# A nanobody against a LuxR family regulator

A tryptophan stands out in this site, in a loop that follows a helix ending in glutamate and continues through a proline and two leucines. A second helix lies alongside. The target is a LuxR family transcriptional regulator from Betaproteobacteria, possibly only one domain of it, and the binder is a nanobody. All structures and binding outcomes here come from computation, not experiment.

Target sequence: MTAPLHLLIVDDHPVVRVGMAQLLRTQREGCEVSEADSLPAAQALLARRPDVALVVLDVHLPGLAPLQALQQLRAEWPLLPVLLMSADSDPLLAMRALDEGAAGWLPKSADVGVLFGALELVLAGGCYLPPFLLQRSAELPEEALTQRQAEVLAELVKGRSNKEIARELGMGEPTVKGHLVTIFRILRVRNRAEAALAGQARLASMRF

Starting nanobody: EVQLVESGGGLVQAGGSLRLSCVASGITLNNYPTAWYRQPPGNERDWVATIVRSKTYYADSVKGRFTVSRDNAKNTLYLQMNSLEPEDTATYYCWDRPYNIWGQGTLVTVSS

Folding the sequences together gives this model.
């Protein structure tokens, strides 16, 4: 199906928000861009638009602590990638954002090519790291799957349903779904098919 | 296999009430965004209501008349529709955000 890509930009600064939305619409054919100037406006839009594939979120929104909007969106829409944008390059805040499940961190002054590259990476299930974190990424602990989460992932890779996984592992279906939410976040995938592919690679690396 | 099955549609007089159900299998609805949409005859699918954890959201056209709820023990999403109008005539679908799947739909016809 050739449905257009739908992005949501959340930023309270109208020049930045409108400028970025216009850039995305003109540079990528078939790109629909929605805009919100607050977290409540973003939440209402996400509630009605099932086709939003990615959120570009300003780190600093009025009346919210840094990362507070990320935390709420991740809790409410755990499979929706959120790419943060910031005017500053605070490496501790950026690392916290990534630990809390952000799909990436991008400076607001980023070159257009960097912006589109980051978007494509995130849409493919990857995570965009800004250059100032790459020197530190060797020291950043990779979030590890727990033993139970690895067991759930192994069953998913075999193509089993949540009910079958629950039966095989002796747990309730709600527990399986809770694990899958976390697994999808750790693997940075949007759906079950992507999880199966990424999971094959992840489990292979754990065997050795 | 993940499935959503809607039921509870039918013919109802204007001003009446109806409760739709959407039973999920292969997934648990708890804590994930799930929603009702409707497709009026000859028109595009319109958003009706969404439940995200404990928060609910409604289209302006149904606010105050429709209530979305979820019963986790039955793995079922509900839409209580009160004060129905002929403009509410549509096929109603449920939708599940994590798997991006739709049910088969249930037809609601509101006669004047």
């Amino acid at each position: 199906m050739t449905a257009p890509l739908h992005l949501l930009i959340v930023d309270d600064h109208p020049v930045v928000r409108v400028g970025m939305a216009q850039l995305l619409r003109t540079q990528r054919e078939g790109c629909e861009v929605s805009e919100a100037d607050s977290l409540p406006a973003a939440q209402a839009l996400l509630a009605r638009r099932p086709d939003v594939a990615l959120v570009v979120l300003d780190v600093h929104l009025p009346g919210l602590a840094p990362l507070q909007a990320l935390q709420q969106l991740r809790a409410e829409w755990p499979l929706l990638p959120v790419l943060l944008m910031s005017a500053d390059s605070d490496p501790l805040l950026a690392m916290r954002a990534l630990d809390e499940g952000a799909a990436g961190w991008l400076p607001k002054s980023a070159d257009v090519g960097v912006l589109f590259g980051a978007l494509e990476l995130v849409l493919a299930g990857g995570c965009y790291l800004p250059p100032f974190l790459l020197q530190r990424s060797a020291e950043l602990p990779e979030e590890a799957l727990t033993q139970r989460q690895a067991e759930v992932l192994a069953e998913l890779v075999k193509g089993r349903s949540n009910k079958e996984i629950a039966r095989e592992l002796g747990m309730g279906e709600p527990t399986v779904k809770g694990h899958l939410v976390t697994i999808f976040r750790i693997l940075r995938v949007r759906n079950r098919a992507e999880a199966a592919l990424a999971g094959q690679a992840r489990l292979a690396s754990m065997r050795f | 296999e993940v499935q959503l099955v809607e039921s509870g549609g039918g013919l109802v007089q204007a001003g009446g009430s109806l409760r739709l159900s959407c039973v999920a299998s292969g997934i648990t609805l708890n804590n994930y965004p799930t929603a009702w949409y409707r497709q009026p005859p000859g028109n595009e699918r319109d958003w009706v209501a969404t439940i995200v954890r404990s928060k609910t959201y409604y289209a302006d056209s149904v606010k105050g008349r429709f209530t979305v709820s979820r019963d986790n023990a039955k793995n079922t999403l509900y839409l209580q529709m009160n004060s129905l109008e002929p403009e509410d005539t549509a096929t109603y679908y449920c939708w599940d955000r994590p798997y991006n799947i739709w049910g088969q739909g249930t037809l609601v016809t509101v006669s004047s």

Numbering runs sequentially along each chain, without an antibody scheme. Each step makes replacements in the nanobody and is compared with the reference, the best design so far.

At the start, the binder's Pro33, Val52 and Arg97 surround target Trp77, while its Trp47 and Thr50 hydrogen-bond to the backbone of target Ala47.

## Around target Trp77 and Glu76

Step 1 combines P33A in CDR1 with Y57F in CDR2 and ranks far worse. Binder Pro33 rests against target Trp77, and Tyr57 covers the target helix at Gln43, Ala44 and Ala47. The variant cannot be placed reliably, so the contacts do not explain why such modest changes cost so much.

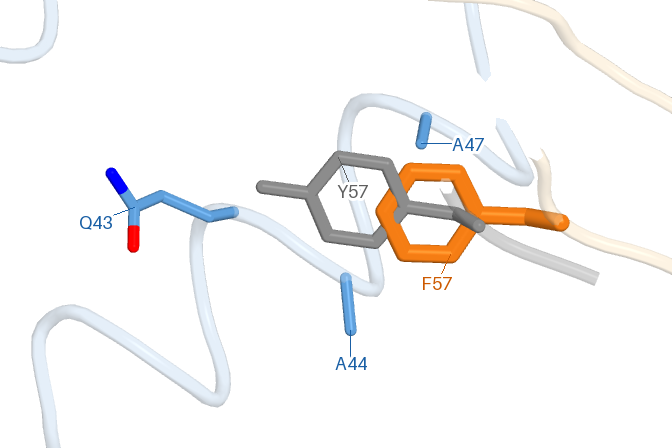
Y57F beside target Gln43, Ala44 and Ala47, with the old side chain gray, the new one orange and the target blue. Here and below, any dashes link polar atoms that lie close in one sampled model; a bond that most other predictions lack is treated as absent in the text.

Step 2, R53Y in CDR2 with Y99K in CDR3, underperforms badly in silico and yields no dependable complex. Binder Arg53 lies against target Ala75 and Glu76, while Tyr99 has no steady partner. A rigid ring may suit the acidic helix end less than a flexible cation, though either replacement could be responsible.

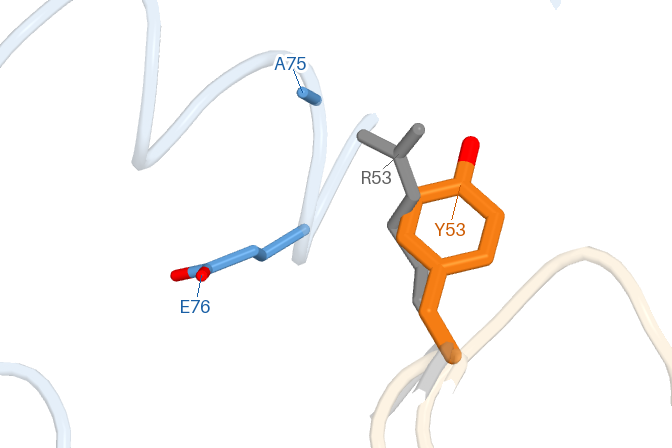
R53Y near target Ala75 and Glu76.

Step 3 brings V52S and Y57F to CDR2 and R97Y and P98L to CDR3, and it ranks better. The nanobody shifts on the target. Binder Arg97 had hydrogen-bonded to the backbone of target Pro50 and Val52; Tyr97 instead lies along Trp77 and Leu79 and bonds to the backbone of Leu80. Binder Leu98 takes over the proline's contact with target Leu79, and Phe57 keeps the helix contacts while reaching Trp77.

The new binder Ser52 gives up valine's contact with target Trp77 but hydrogen-bonds to Glu76. Binder Ser54 and the backbone of Arg53 bond to that glutamate too, while Lys55 loses its salt bridge to it. Nonpolar cover for the loop and polar partners for the acid plausibly explain the gain, but no replacement is isolated. All four enter the reference.

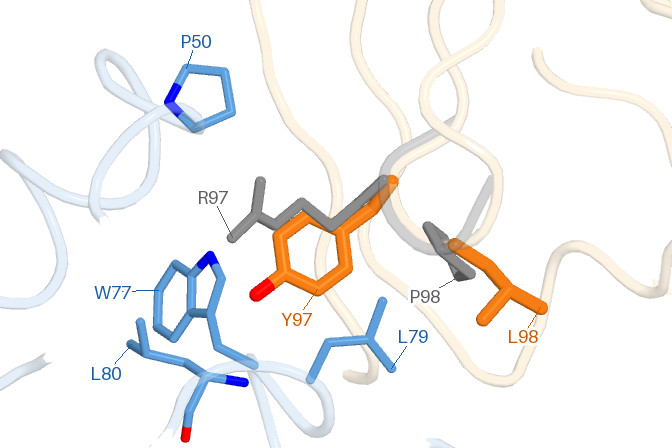
R97Y and P98L with target Pro50, Trp77, Leu79 and Leu80.

With Y32V, T50P, R53H and S54M, step 4 ranks far below this reference, and its binding mode is uncertain. Valine shrinks the binder side chain touching target Pro78, and proline removes the Thr50 hydroxyl near target Ala47. Binder positions 53 and 54 both hydrogen-bond to target Glu76 in the reference, so several contacts are at risk together.

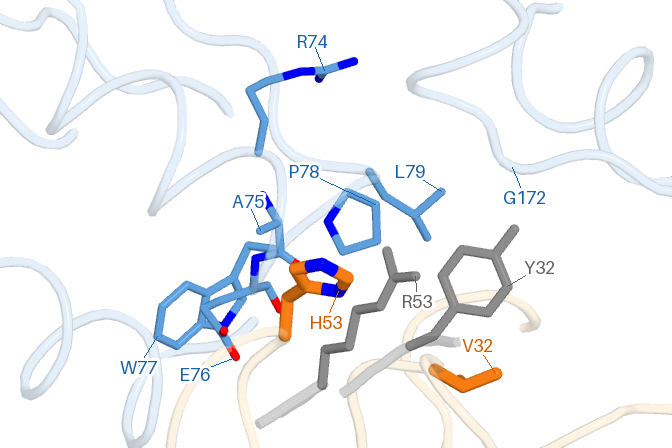
R53H and Y32V near target Ala75, Glu76, Trp77 and Pro78.

Step 5 tries N31I, P33R, T50Y and S54R and also underperforms heavily in silico. Binder Asn31 only grazes target Pro78, but Pro33, Thr50 and Ser54 are compact residues set against target Trp77, Ala47 and Glu76, respectively. Much larger side chains may crowd these places, although no trustworthy structure emerges to confirm it.

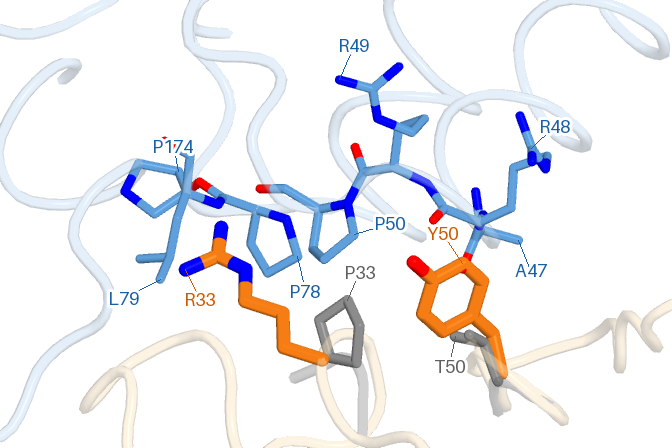
P33R and T50Y near target Ala47, Arg48, Pro50 and Pro78.

Step 6 pairs P33A with R53N and outperforms the reference in silico. Binder Ala33 keeps the contact with target Trp77 and adds a backbone-to-backbone hydrogen bond with Glu76, plausibly because alanine has the amide hydrogen that proline lacks. Binder Asn53 touches target Glu76 but loses arginine's contact with Ala75.

The nanobody shifts again. The hydrogen bonds from its positions 52 to 54 to target Glu76 disappear, while its Trp95 reaches Trp77, and its Tyr97 and Leu98 reach Pro78. Both replacements are carried forward. The reference now holds P33A and Y57F, the pair from step 1, so their value evidently depends on the surrounding sequence.

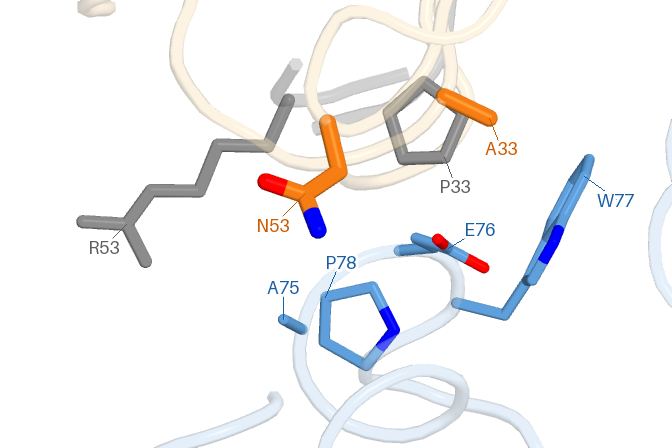
P33A and R53N beside target Ala75, Glu76, Trp77 and Pro78.

## The target loop from Pro78 to Leu80 and its flanks

Step 7 introduces Y32I, K55M, Y97S and L98V, and the result ranks much worse, with no settled placement. Binder Tyr32, Tyr97 and Leu98 all touch target Pro78, and each becomes smaller, which probably thins the cover over the loop. Methionine also cannot reproduce the hydrogen bonds from binder Lys55 to target Gln43 and Gln72.

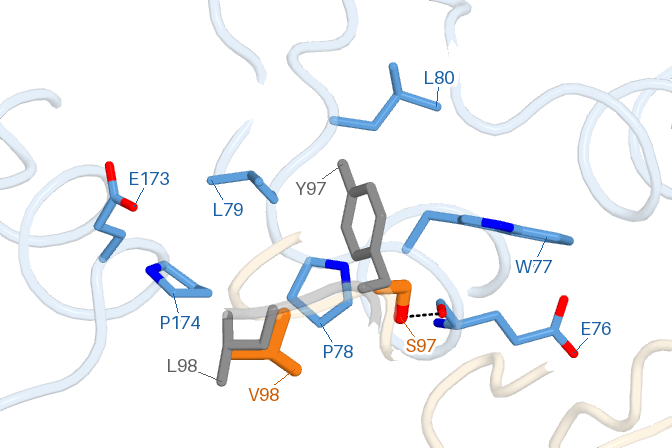
Y97S and L98V along target Trp77, Pro78, Leu79 and Leu80.

Step 8, made of N31S, S52W, F57S and L98Y, underperforms by a wide margin in silico. Binder Asn31 is peripheral. Tryptophan adds bulk where Ser52 meets target Glu76, serine strips the binder's ring from the Ala47 helix, and tyrosine enlarges Leu98, which touches target Pro78, Leu79 and Pro174. Without a credible complex, crowding and lost contact cannot be told apart.

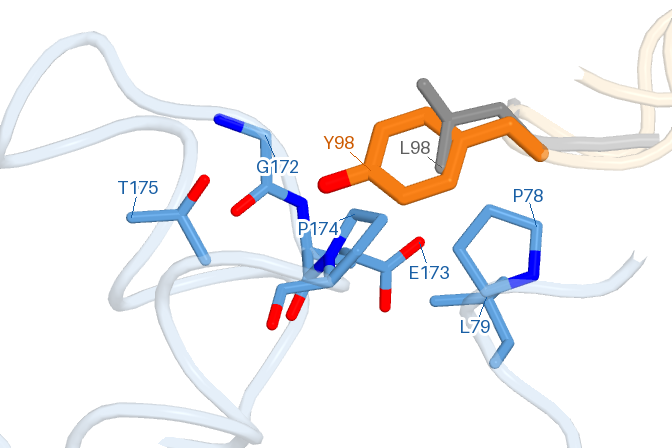
L98Y near target Pro78, Leu79 and Pro174.

Step 9 confines itself to CDR3, with Y97N and L98F, and ranks far worse. Binder Tyr97 spans target Trp77 to Leu79 and hydrogen-bonds to the backbone of Leu79 and Leu80. Asparagine is probably too short for both jobs, and phenylalanine may fit less well than leucine next door. The variant's position is unresolved.

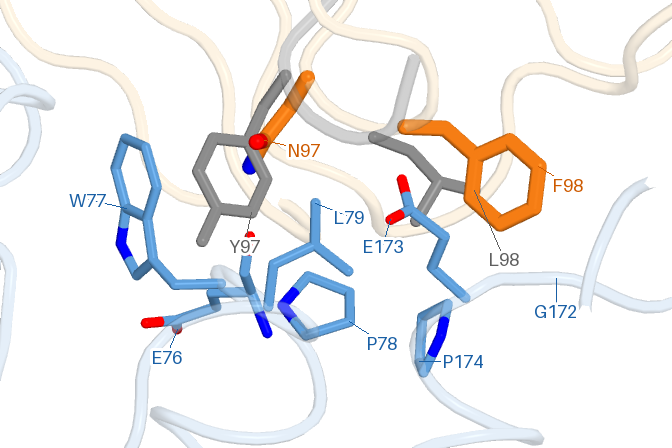
Y97N and L98F by target Trp77, Pro78 and Leu79.

The replacements of step 10 are N31R, Y32F, S52P and Y99E, which together rank far lower and leave the docking in doubt. Binder positions 31 and 99 have little contact to lose. Phenylalanine keeps the ring that faces target Glu76 and Pro78 but drops its hydroxyl, while proline at binder position 52 may distort CDR2 beside Glu76.

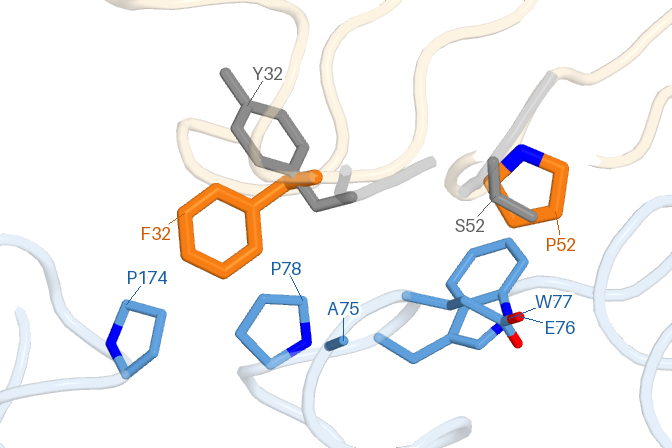
Y32F and S52P near target Ala75, Glu76, Trp77 and Pro78.

## The target helices and the neighbouring loop

Step 11, T50L with N53H, underperforms severely in silico. Leucine has no hydroxyl to offer the backbone of target Ala47, to which binder Thr50 bonds, and histidine is bulkier than asparagine beside target Glu76. Both are plausible costs, but the variant has no reliable geometry in which to check them.

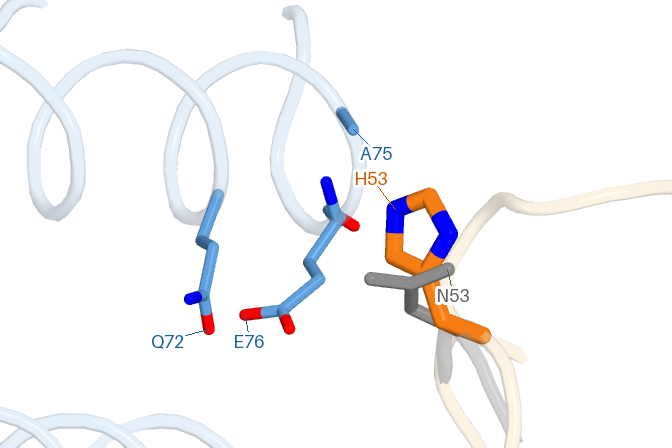
N53H near target Gln72, Ala75 and Glu76.

In step 12, F57T and Y97D rank far behind the reference and produce no convincing complex. The binder loses an aromatic ring from both the target's Ala47 helix and its Trp77 loop. Aspartate would also put a charge against largely nonpolar side chains, where shedding water is likely to be costly.

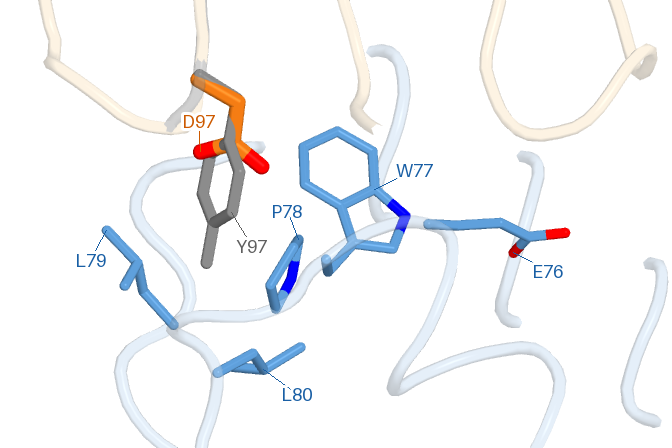
Y97D beside target Glu76, Trp77, Pro78, Leu79 and Leu80.

Step 13 makes N30S in CDR1 and S54G in CDR2, and it ranks better. Neither position touches the target steadily, before or after. Elsewhere, binder Lys55 regains its salt bridge with target Glu76 and loses its hydrogen bond to Gln43, and binder Leu98 leaves target Pro174. Glycine may let the CDR2 turn aim the adjacent lysine at the acid, but that is an inference. Both replacements join the reference.

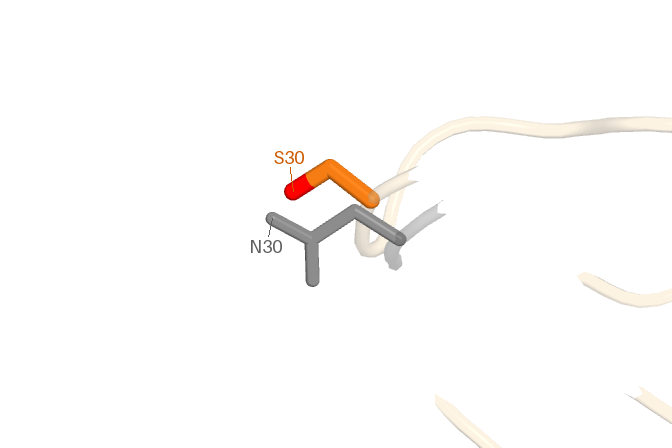
N30S, with no target residue close enough to be drawn.

## CDR2 and CDR3 on either side of target Trp77

Step 14 tests S52N with Y97F and underperforms sharply in silico, with no well-defined pose. Phenylalanine retains the ring but lacks the hydroxyl that presumably links binder Tyr97 to the backbone of target Leu79 and Leu80. This suggests the hydroxyl matters, although asparagine could equally crowd target Glu76 where Ser52 fits.

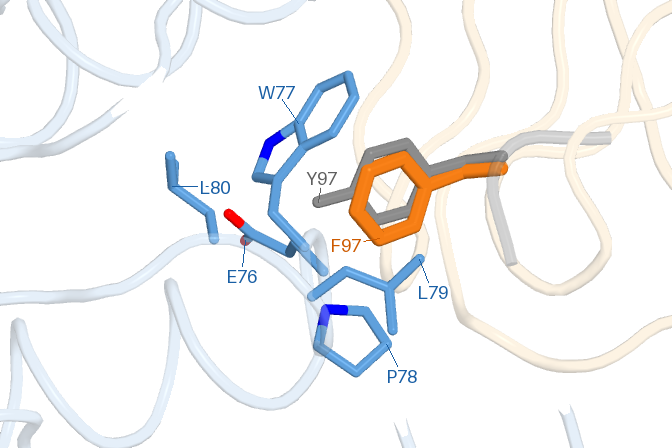
Y97F alongside target Trp77, Pro78, Leu79 and Leu80.

Step 15, Y97H plus Y99K, ranks much worse, and its placement is likewise unreliable. Histidine can hydrogen-bond, but probably lacks tyrosine's reach across the target loop. Binder Tyr99 merely brushes target Gly170, which makes position 97 the likelier cause, though Y99K also appears in the poorly ranked step 2.

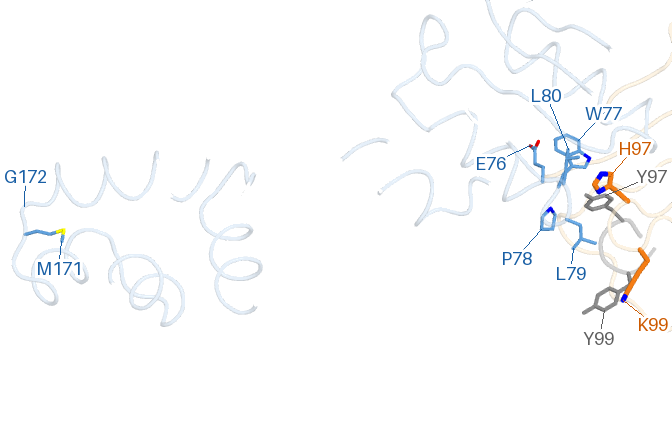
Y97H and Y99K near target Trp77, Leu79, Leu80 and Met171.

N53Y and F57L make up step 16, which underperforms greatly in silico and leaves no clear binding mode. Tyrosine again puts a ring at binder position 53 beside target Glu76. Leucine stays nonpolar but may cover target Gln43, Ala44 and Ala47 less fully than flat phenylalanine.

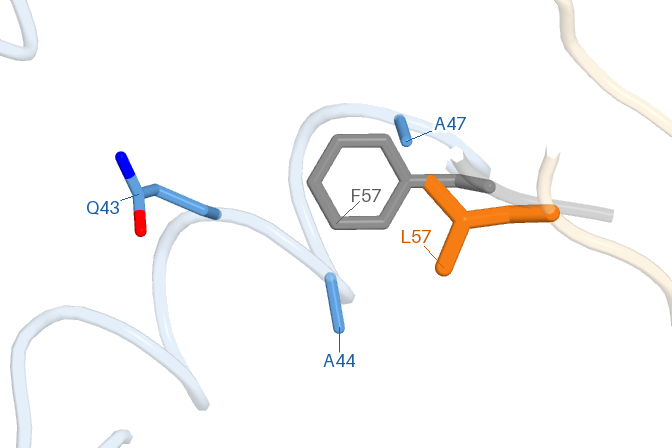
F57L facing target Gln43, Ala44 and Ala47.

Step 17 combines Y32R, A33M, N53G and L98A and ranks far worse. Methionine may overfill the space that binder Ala33 occupies against target Trp77. The other replacements remove a ring from target Pro78, a side chain from Glu76, and most of the leucine covering Pro78 and Leu79. No firm structure is available to apportion the loss.

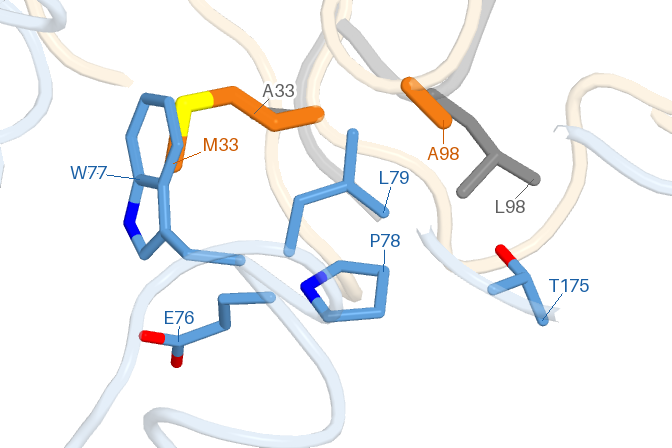
A33M and L98A near target Glu76, Trp77, Pro78 and Leu79.

Step 18 restores the starting residues with A33P and F57Y, and it ranks far worse. Here the complex can be read. Binder Tyr57 touches the same helix residues as phenylalanine, and Pro33 still meets target Trp77, but the backbone hydrogen bond to Glu76 is gone. The binder's Ser52 also loses contact with target Glu76, Lys55 with Gln43, and Trp95 with Trp77, while its Tyr37 gains target Pro50. The missing backbone bond is the likeliest explanation, though the added hydroxyl may contribute.

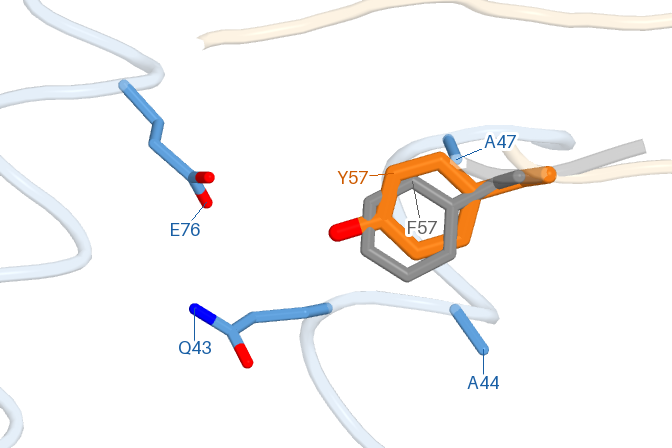
F57Y with target Gln43, Ala44, Ala47 and Glu76.

## What the site asks of a binder

The best design is that of step 13, carrying N30S, P33A, V52S, R53N, S54G, Y57F, R97Y and P98L. It ranks far better than the start, and its interface is predicted with confidence.

Final nanobody: EVQLVESGGGLVQAGGSLRLSCVASGITLSNYATAWYRQPPGNERDWVATISNGKTFYADSVKGRFTVSRDNAKNTLYLQMNSLEPEDTATYYCWDYLYNIWGQGTLVTVSS

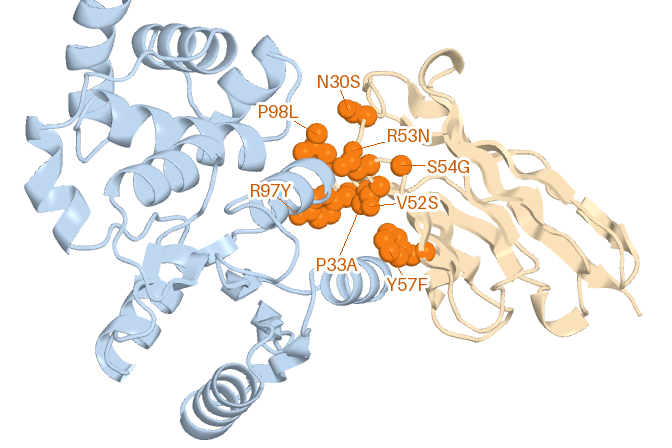
The whole final complex, with the target pale blue, the binder pale orange and side chains that differ from the start as orange spheres.

The predictions favor aromatic and aliphatic cover for the target loop from Trp77 to Leu79, supplied by binder Tyr32, Trp95, Tyr97 and Leu98. Tyrosine at 97 combines that cover with hydrogen bonds to the loop's backbone. Binder position 33 is best served by a small residue with a free backbone amide, such as alanine.

Around target Glu76, they favor compact polar residues at binder positions 52 and 53, glycine at 54, and lysine at 55 for the salt bridge. At the target's Ala47 helix, they favor Phe57 lying over the surface, with Trp47 and Thr50 bonding to the backbone.

Designs rank poorly when they add bulk at binder positions 33, 50 or 52, put rings at 53, lose the ring at 57, or exchange Tyr97 or Leu98. Because these replacements always come in groups, the predictions favor the combination more firmly than any single residue.